Biochemist: The target is an S1 motif domain-containing protein: MNYMYLKIEDPDNELTYYFEVDGERVAYRQIELSENRECRLSIAPDFHLSEVLIDFEEKDMIAREEFERAWAAAVQPYQPAWEQAKREYRIGDAVTGGIAMFYPQGVIIQIGPGRYGAACREELASATLPEYLYPGHRADGIVLGYDEDNFWLVLGAVQVSEENIAIEWG

The starting antibody Fv, numbered sequentially along each chain, is: VH: EVQLVQSGAEVKKPGSSVKVSCKASGGTPSNIRISWVRQAPGQGLEWMGAISRFNFRTNYAQKFQGRVTITADESTSTAYMELSSLRSEDTAVYYCARVEGYRNLEVYWGQGTLVTVSS VL: NFMLTQPHSVSESPGKTVTISCTRSSGKYKSLTIQWYQQRPGSAPTTVIYEKGESPSGVPDRFSGSIDSSSNSASLTISGLKTEDEADYYCQSYAVVGKHLVFGGGTKLTVL

Structure prediction before any mutation:
Amino acid sequence: MNYMYLKIEDPDNELTYYFEVDGERVAYRQIELSENRECRLSIAPDFHLSEVLIDFEEKDMIAREEFERAWAAAVQPYQPAWEQAKREYRIGDAVTGGIAMFYPQGVIIQIGPGRYGAACREELASATLPEYLYPGHRADGIVLGYDEDNFWLVLGAVQVSEENIAIEWG
Amino acid sequence: EVQLVQSGAEVKKPGSSVKVSCKASGGTPSNIRISWVRQAPGQGLEWMGAISRFNFRTNYAQKFQGRVTITADESTSTAYMELSSLRSEDTAVYYCARVEGYRNLEVYWGQGTLVTVSS
Amino acid sequence: NFMLTQPHSVSESPGKTVTISCTRSSGKYKSLTIQWYQQRPGSAPTTVIYEKGESPSGVPDRFSGSIDSSSNSASLTISGLKTEDEADYYCQSYAVVGKHLVFGGGTKLTVL
């Protein structure tokens, strides 16, 4: 997948955005910076990602290195928890969670407090009745790997059931 | 093909509340944002608010903040808009509108629900 | 916060071409964030243009959309006008990240 990287100013709202977008302008990673240095991210706990295609011009484009530096700084407070999550969840482990939300990367499943995985939407859709493919439904899967950019597990062999699971994390 | 079916017309008294439903069928429920838009007689379209499928957060237009509540029941693919403290100027047709997925931003509209506020 | 301004009405004869403008008060149109809706009397709106000037299935190809960044304006162009095109037309855009919809005031198209 070839990504483009963007920096977009929104001076009317005193915000600066960084985006990683695909060739169809779908945002995969996002940083929102406010004037008072508050930062909201596309990953946990904020899950702040654009729900529409990103409208940009050539002058909004930045080098990947500039985006990755901004991203690394923004996610740094969450790095220790991510390293611990990787020690707790090993490749091949069975996990249980609930569907939390839908992202371009896949179906986001919450498997514990501050613990998330992503499953391929197409694979789940082929194996799951449509009425079960939405938030709250139980999902059981296997850890296949780690998404080092988004701090979530990569899940496979995921099965979704009609059972709802209350997932509230403080 | 996505279809949105709204609840029937309502007649309300000033000071009461109304709750309009919008049931979606067709398409997958992923990446679907539901917006509520109203149109007073002879007037244009006015956005009231939306609920995001990403994190179930709501966003409301400032004009309606404090009077509108948008919710969803994902088990029935139904969204709701409740407007409280009704006044005669809230007489309008209320529409739900749905965006189909990340990669196709085509918007689908419900048929509309007439809410009449009169004493 | 921004506003979208449309002419209140436009008219043109069958077979001719009409253009309806939609001007953004602040922030710039770039290339994607405009939608156009058609609303006939007594009916719900329907989408005629979305994204990069694309039309849903069933919308005639005589409907097209464009953006002029220098004037910060979007346009809906309808060629080969038919009497069935007589309707109200609304533009709509998004605030950054797509959480808030902003509608233009609407344009009544009369086909004479």
């Amino acid at each position: 997948m070839n990504y483009m990287y963007l920096k977009i100013e929104d001076p009317d709202n005193e915000l600066t955005y960084y985006f990683e977008v695909d060739g169809e302008r779908v945002a995969y990673r996002q940083i929102e910076l406010s004037e008072n240095r508050e930062c909201r991210l596309s990953i946990a706990p904020d899950f702040h990602l654009s729900e529409v295609l990103i409208d940009f011009e050539e002058k909004d484009m930045i080098a990947r290195e500039e985006f990755e530096r901004a991203w690394a700084a923004a996610v740094q407070p969450y790095q220790p928890a991510w390293e611990q999550a990787k020690r707790e969840y090993r490749i091949g482990d069975a996990v249980t969670g609930g569907i939390a939300m839908f992202y371009p990367q896949g179906v986001i499943i919450q498997i514990g407090p501050g613990r998330y995985g992503a499953a391929c939407r197409e694979e789940l859709a082929s194996a799951t009745l449509p009425e079960y493919l939405y938030p709250g439904h139980r999902a059981d899967g296997i850890v296949l790997g780690y998404d080092e950019d988004n701090f979530w597990l990569v899940l496979g062999a995921v099965q979704v059931s009609e059972e709802n699971i209350a997932i509230e994390w403080g | 093909e996505v279809q949105l079916v709204q609840s029937g017309a309502e007649v309300k008294k000033p000071g009461s509340s109304v709750k309009v439903s919008c049931k979606a069928s067709g398409g997958t429920p992923s990446n679907i944002r539901i917006s509520w838009v109203r149109q007073a007689p002879g007037q244009g379209l006015e956005w009231m608010g939306a609920i995001s499928r990403f994190n179930f957060r709501t966003n409301y237009a400032q004009k309606f903040q404090g009077r509108v509540t948008i919710t969803a029941d994902e088990s029935t693919s139904t969204a709701y808009m409740e407007l409280s403290s009704l006044r005669s100027e809230d007489t309008a047709v209320y529409y739900c509108a749905r965006v189909e997925g990340y990669r196709n931003l085509e918007v689908y509209w419900g048929q509309g629900t007439l809410v009449t506020v009169s004493s | 916060n921004f506003m979208l301004t449309q002419p209140h009405s436009v008219s043109e004869s069958p077979g001719k071409t009409v253009t309806i403008s939609c001007t953004r008060s602040s922030g710039k149109y770039k290339s994607l964030t405009i939608q156009w809706y058609q609303q006939r009397p007594g009916s719900a709106p329907t989408t005629v243009i979305y994204e990069k000037g694309e039309s849903p299935s069933g919308v005639p190809d005589r409907f097209s959309g464009s953006i002029d960044s220098s004037s910060n304006s979007a346009s809906l162009t309808i060629s080969g006008l038919k009497t069935e095109d007589e309707a109200d037309y609304y533009c709509q855009s998004y605030a950054v990240v797509g959480k808030h919809l902003v509608f233009g005031g609407g344009t009544k198209l009369t086909v004479l």

Structural biologist: All structures and binding effects here are model predictions, so experiments might show something different.

Biochemist: What does the first candidate, light V96I, do?

Structural biologist: Light V96, in CDR-L3, rests against target D10 and Y17. Isoleucine is predicted to bind better and gives the new running best. It stays against target Y17, where its extra carbon may improve packing, while heavy R57 gains contact with target W169.

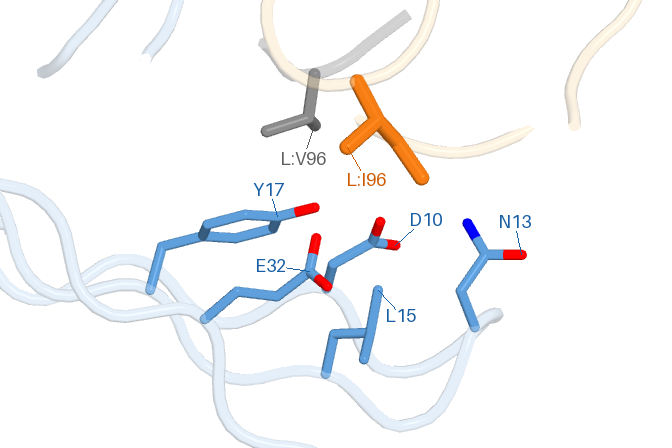
Light V96I, old side chain gray and new orange, with target D10, Y17 and neighbors in blue. Throughout, dashed lines are the polar contacts of just the one model drawn; the text counts only contacts that most of the models share.

Biochemist: And heavy P29F/light A95K?

Structural biologist: Heavy P29, in CDR-H1, touches target Y134; light A95 has no stable partner. The pair scores above the running best, and both changes carry forward. Heavy F29 meets target Y134, while light K95 finds no lasting contact. Aromatic packing is a plausible reason, though neither change is isolated.

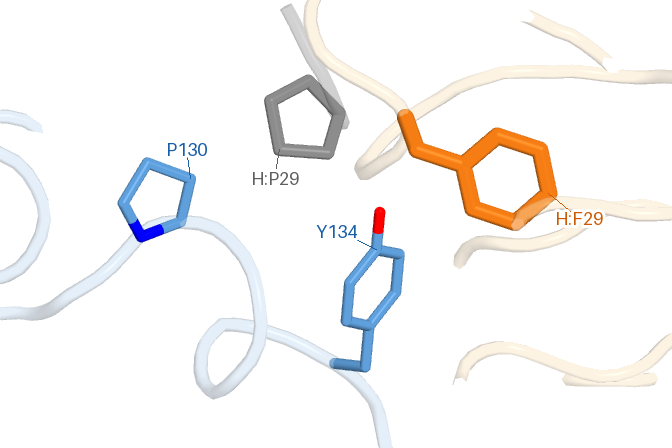
Heavy P29F with target P130 and Y134.

Biochemist: What about light K30R?

Structural biologist: This CDR-L1 lysine lies along target D55, F56 and E57 and forms a salt bridge with D60. Predicted binding is essentially unchanged, so lysine stays. Arginine keeps the bridge and the target E57 contact but approaches the positive target K59, perhaps cancelling any benefit.

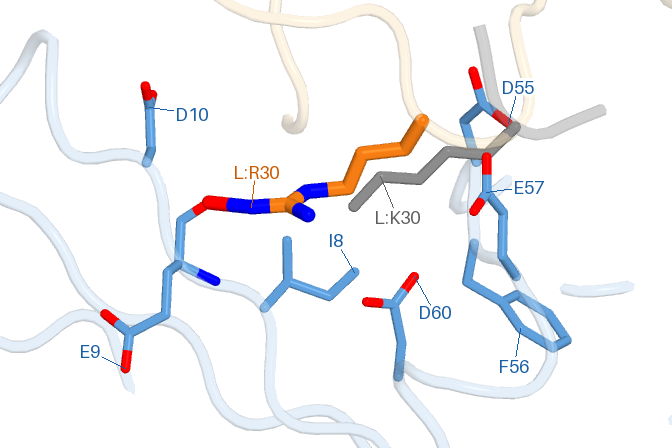
Light K30R with target D55, F56, E57 and D60.

Biochemist: How does heavy F54W/R57W fare?

Structural biologist: In CDR-H2, heavy F54 contacts target E51 and F102, and heavy R57 hydrogen-bonds to the backbone of target D46 and F47. This candidate is predicted to bind far worse. The antibody shifts, putting heavy W54 on target M101 and heavy W57 on target R40 and H48. Heavy R33 and S52 lose their bonds to target E51, suggesting that the added bulk disrupts this polar network.

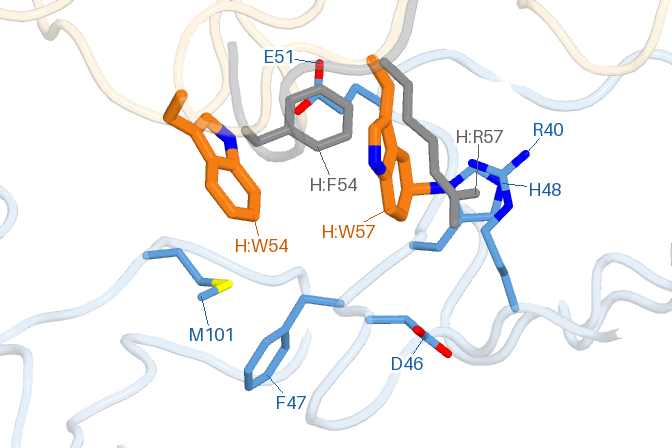
Heavy F54W/R57W, old binder overlaid on the new pose, with target R40, H48, E51 and M101.

Biochemist: And light G98L?

Structural biologist: This CDR-L3 glycine just grazes target V52. Leucine scores below the running best. It adds no real contact, and light I96 loses target F19, so the loop may need glycine's flexibility.

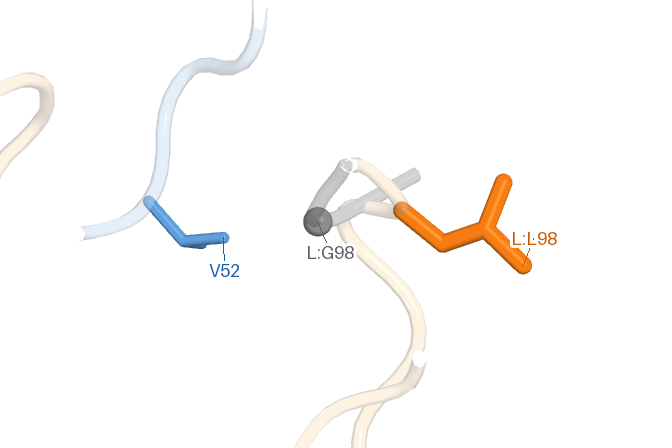
Light G98L with target V52.

Biochemist: What happens next door, with light V97T?

Structural biologist: Light V97 sits against target Y17, F19 and S50. Threonine scores about level and is not kept. Similar in shape, it preserves that packing, and an added backbone hydrogen bond to target S50 brings no evident gain.

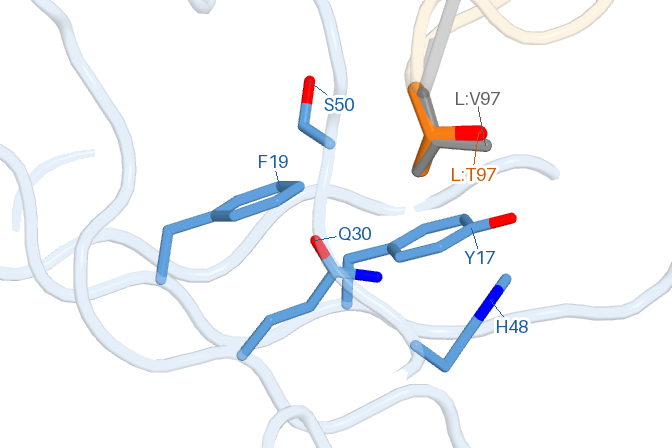
Light V97T with target Y17, F19 and S50.

Biochemist: What does light K28Y do?

Structural biologist: Light K28, in CDR-L1, has no consistent target contact. The change is predicted to weaken binding. Tyrosine only brushes target E57 and K59, and heavy Y102 loses target Y103. Removing a positive charge near an acidic stretch may contribute.

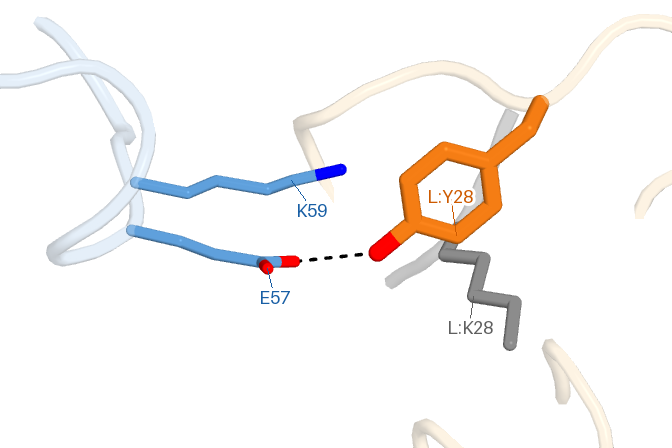
Light K28Y, old binder overlaid on the new pose, with target E57 and K59.

Biochemist: And light G98T?

Structural biologist: Replacing the glycine beside target V52 this way scores far below the running best. The complex has no reliable predicted arrangement, so contacts cannot explain it; a branched residue may strain the loop.

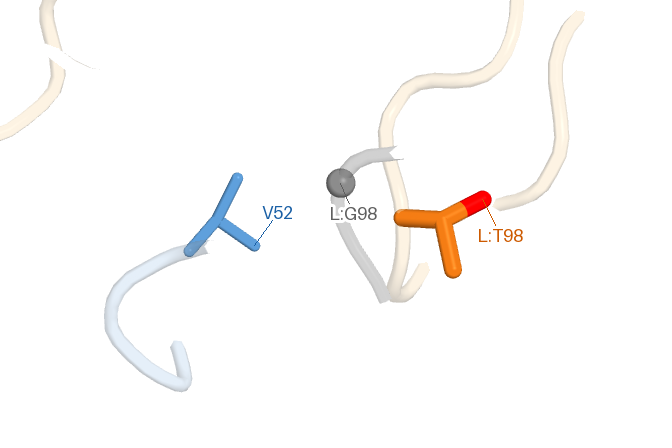
Light G98T with target V52.

Biochemist: How about heavy R53F/Y102L?

Structural biologist: Heavy R53 skims target P135. Heavy Y102, in CDR-H3, nestles among target V26, E51, Y103 and P104 and hydrogen-bonds to the target F102 backbone. The pair is predicted to bind much worse. Heavy F53 remains peripheral, while heavy L102 retains only target E51. Losing tyrosine's ring and hydroxyl is the likelier cause, though this candidate cannot separate the changes.

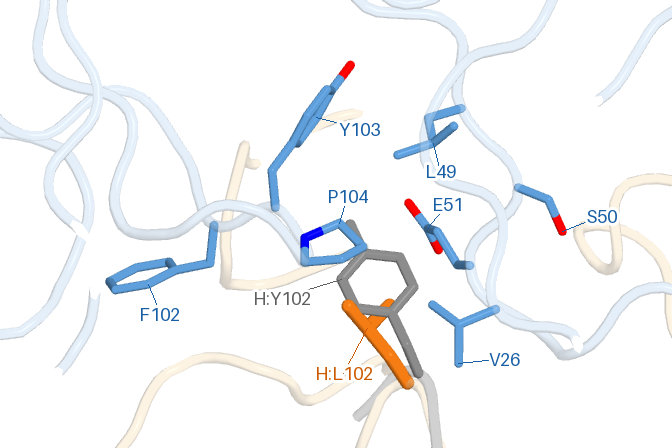
Heavy Y102L with target V26, E51, F102, Y103 and P104.

Biochemist: And heavy F54Y/light I96T?

Structural biologist: Heavy F54 lies against target E51 and F102, and light I96 against target D10, Y17 and F19. Together the changes score below the running best. Tyrosine keeps the packing and hydrogen-bonds to target E51, but threonine loses both aromatic partners, which may account for the drop.

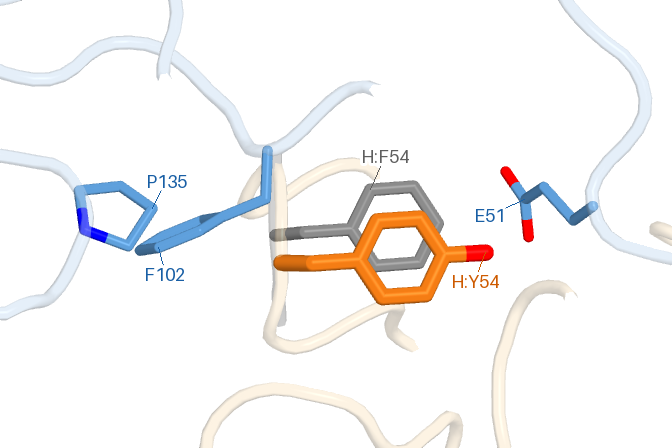
Heavy F54Y with target E51, F102 and P135.

Biochemist: What comes of heavy L105N/light T33D?

Structural biologist: Heavy L105 touches target V52 and L53, and light T33 hydrogen-bonds to target R25. Predicted binding is about the same, and the running best stands. Asparagine retains target L53. Aspartate gains a backbone hydrogen bond to target D55 but brings like charges together, so gains and losses may balance.

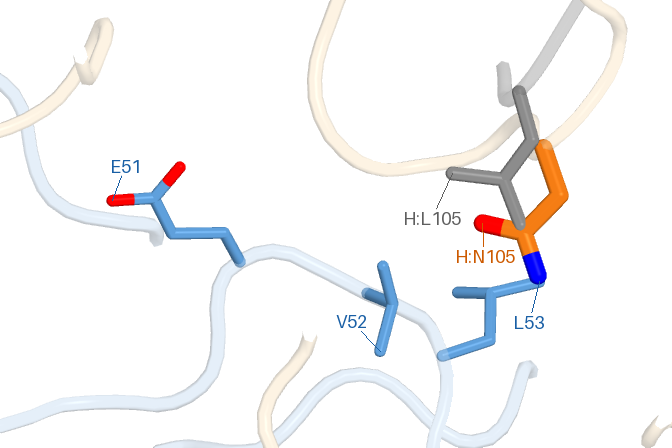
Heavy L105N with target E51, V52 and L53.

Biochemist: And heavy L105S/light G98W?

Structural biologist: The leucine covers target V52 and L53, and the glycine scarcely reaches V52. This pair is predicted to bind worse. Serine makes little contact, while tryptophan settles on target S50 and light V97 loses it. Either lost packing or crowding in CDR-L3 could be responsible.

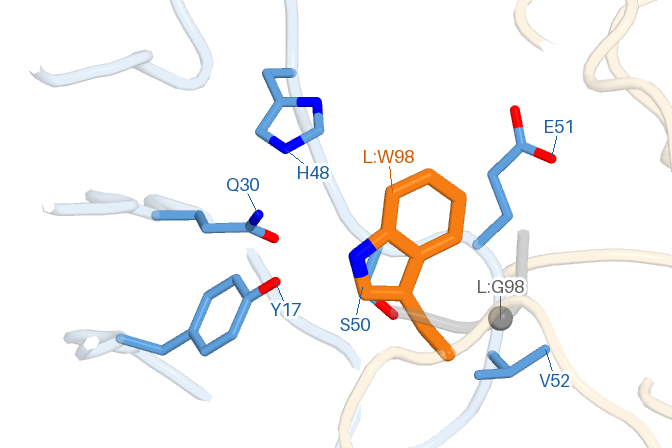
Light G98W with target S50, E51 and V52.

Biochemist: What about light Y94L?

Structural biologist: This CDR-L3 tyrosine leans on target V52. Leucine scores below the running best. It still reaches target V52, but heavy L105 no longer does, so the ring may organize packing where the chains meet.

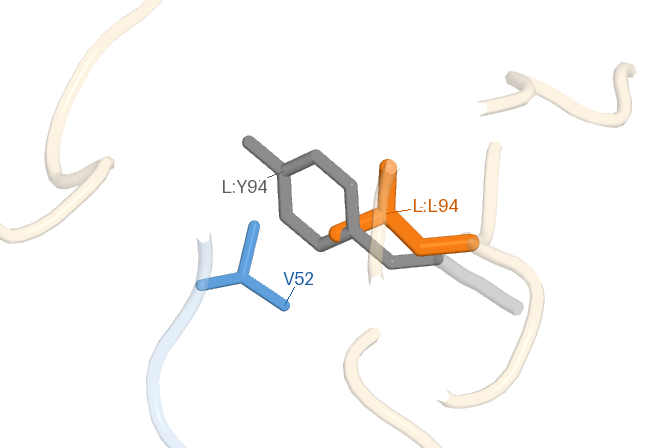
Light Y94L with target V52.

Biochemist: How does heavy S52K fare?

Structural biologist: Heavy S52 hydrogen-bonds to target E51. Lysine is predicted to weaken binding sharply. It forms a salt bridge with that glutamate, but the antibody shifts, and heavy F54, F56 and E74 lose target E51, P135 and Y134, respectively. There is probably too little room for a long side chain, even with a complementary charge.

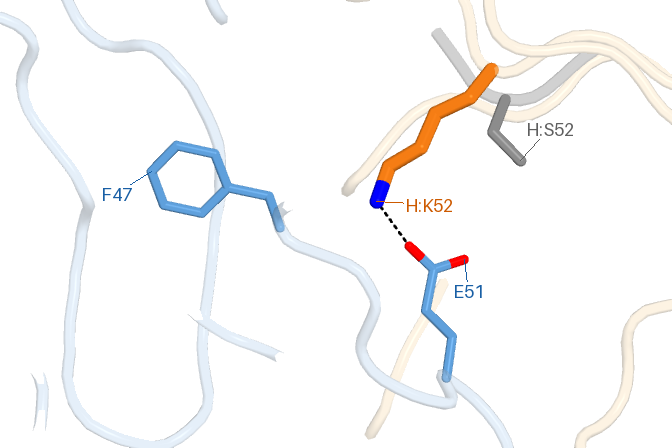
Heavy S52K, old binder overlaid on the new pose, with target F47 and E51.

Biochemist: And heavy F54I/light I96T?

Structural biologist: Heavy F54 packs against target E51 and F102, also pairing backbones with the latter; light I96 covers target D10, Y17 and F19. The candidate scores far below the running best. Heavy I54 touches target M101 instead, and threonine makes only glancing contacts. The earlier pair with heavy Y54 shares this threonine and loses less, suggesting that heavy position 54 prefers a six-membered aromatic ring.

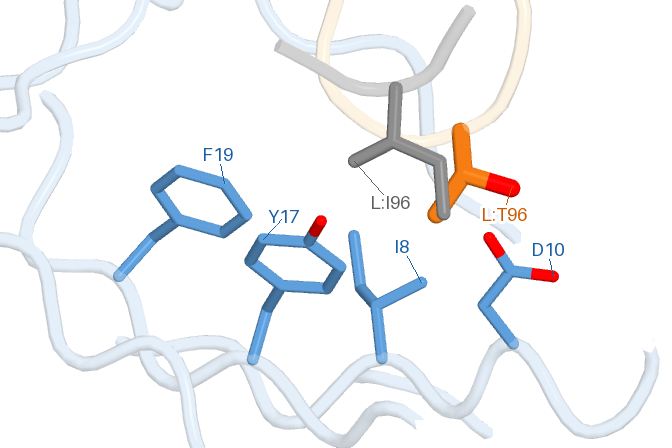
Light I96T with target I8, D10, Y17 and F19.

Biochemist: What about heavy N55F/light T33Y?

Structural biologist: Heavy N55 contacts target M101, and light T33 bonds to target R25. The pair is predicted to bind worse. Phenylalanine reaches target E51 and Y103, and tyrosine target V52, L53 and D55. However, heavy S52 and Y102 lose their hydrogen bonds, so the new packing may displace more useful contacts.

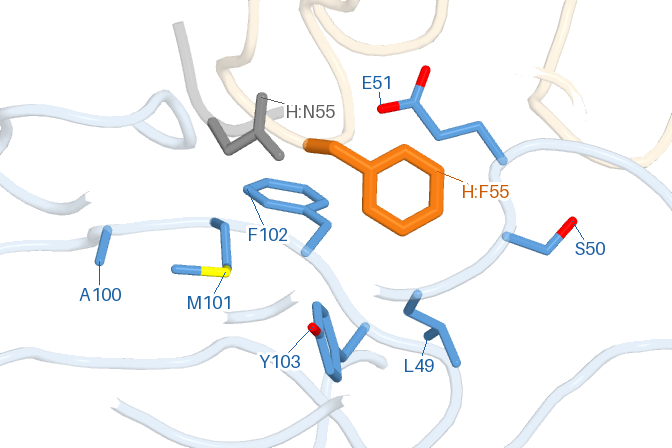
Heavy N55F with target E51, M101 and Y103.

Biochemist: And heavy R53F alone?

Structural biologist: This CDR-H2 arginine only skims target P135. The change is predicted to strengthen binding and is kept. Phenylalanine touches just as lightly, so direct contacts do not explain the gain, though a new hydrogen bond from heavy N55 to target E51 may help. This also points to heavy Y102L as the liability in the earlier pair.

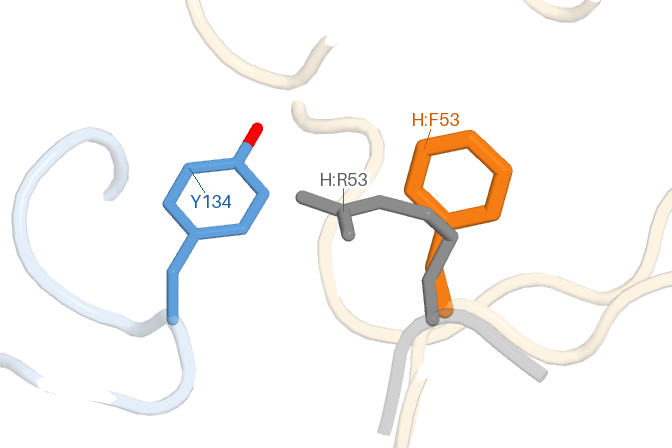
Heavy R53F with target Y134.

Biochemist: Which candidate ranks highest overall?

Structural biologist: The one with heavy P29F/R53F and light V96I/A95K, predicted to bind far better than the start: VH: EVQLVQSGAEVKKPGSSVKVSCKASGGTFSNIRISWVRQAPGQGLEWMGAISFFNFRTNYAQKFQGRVTITADESTSTAYMELSSLRSEDTAVYYCARVEGYRNLEVYWGQGTLVTVSS VL: NFMLTQPHSVSESPGKTVTISCTRSSGKYKSLTIQWYQQRPGSAPTTVIYEKGESPSGVPDRFSGSIDSSSNSASLTISGLKTEDEADYYCQSYKIVGKHLVFGGGTKLTVL

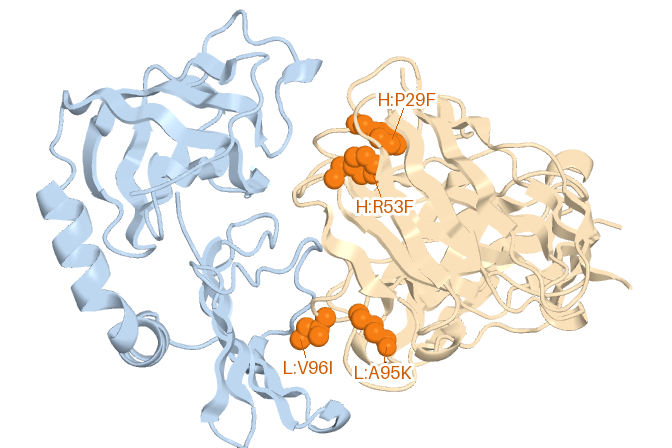
The final complex, target pale blue and binder pale orange, with side chains that differ from the start as orange spheres.

Biochemist: So what does this target want from a binder?

Structural biologist: The predictions favor surrounding target E51 with hydrogen-bond donors: arginine at heavy 33 and compact polar residues at heavy 52 and 55. They favor aromatic rings at heavy 54 and 102 beside target F102 to P104, at light 94 on target V52, at heavy 53, and possibly at heavy 29 on target Y134. Target Y17 and F19 suit branched side chains, with isoleucine preferred at light 96 and valine or threonine at light 97. Heavy R103 pairs with target D22 and E24, though no candidate varies it.

They also favor keeping light G98 and K28, and disfavor lengthening heavy S52 or stripping heavy Y102 of its ring. Avoid added bulk that gains a contact by disturbing the network around target E51.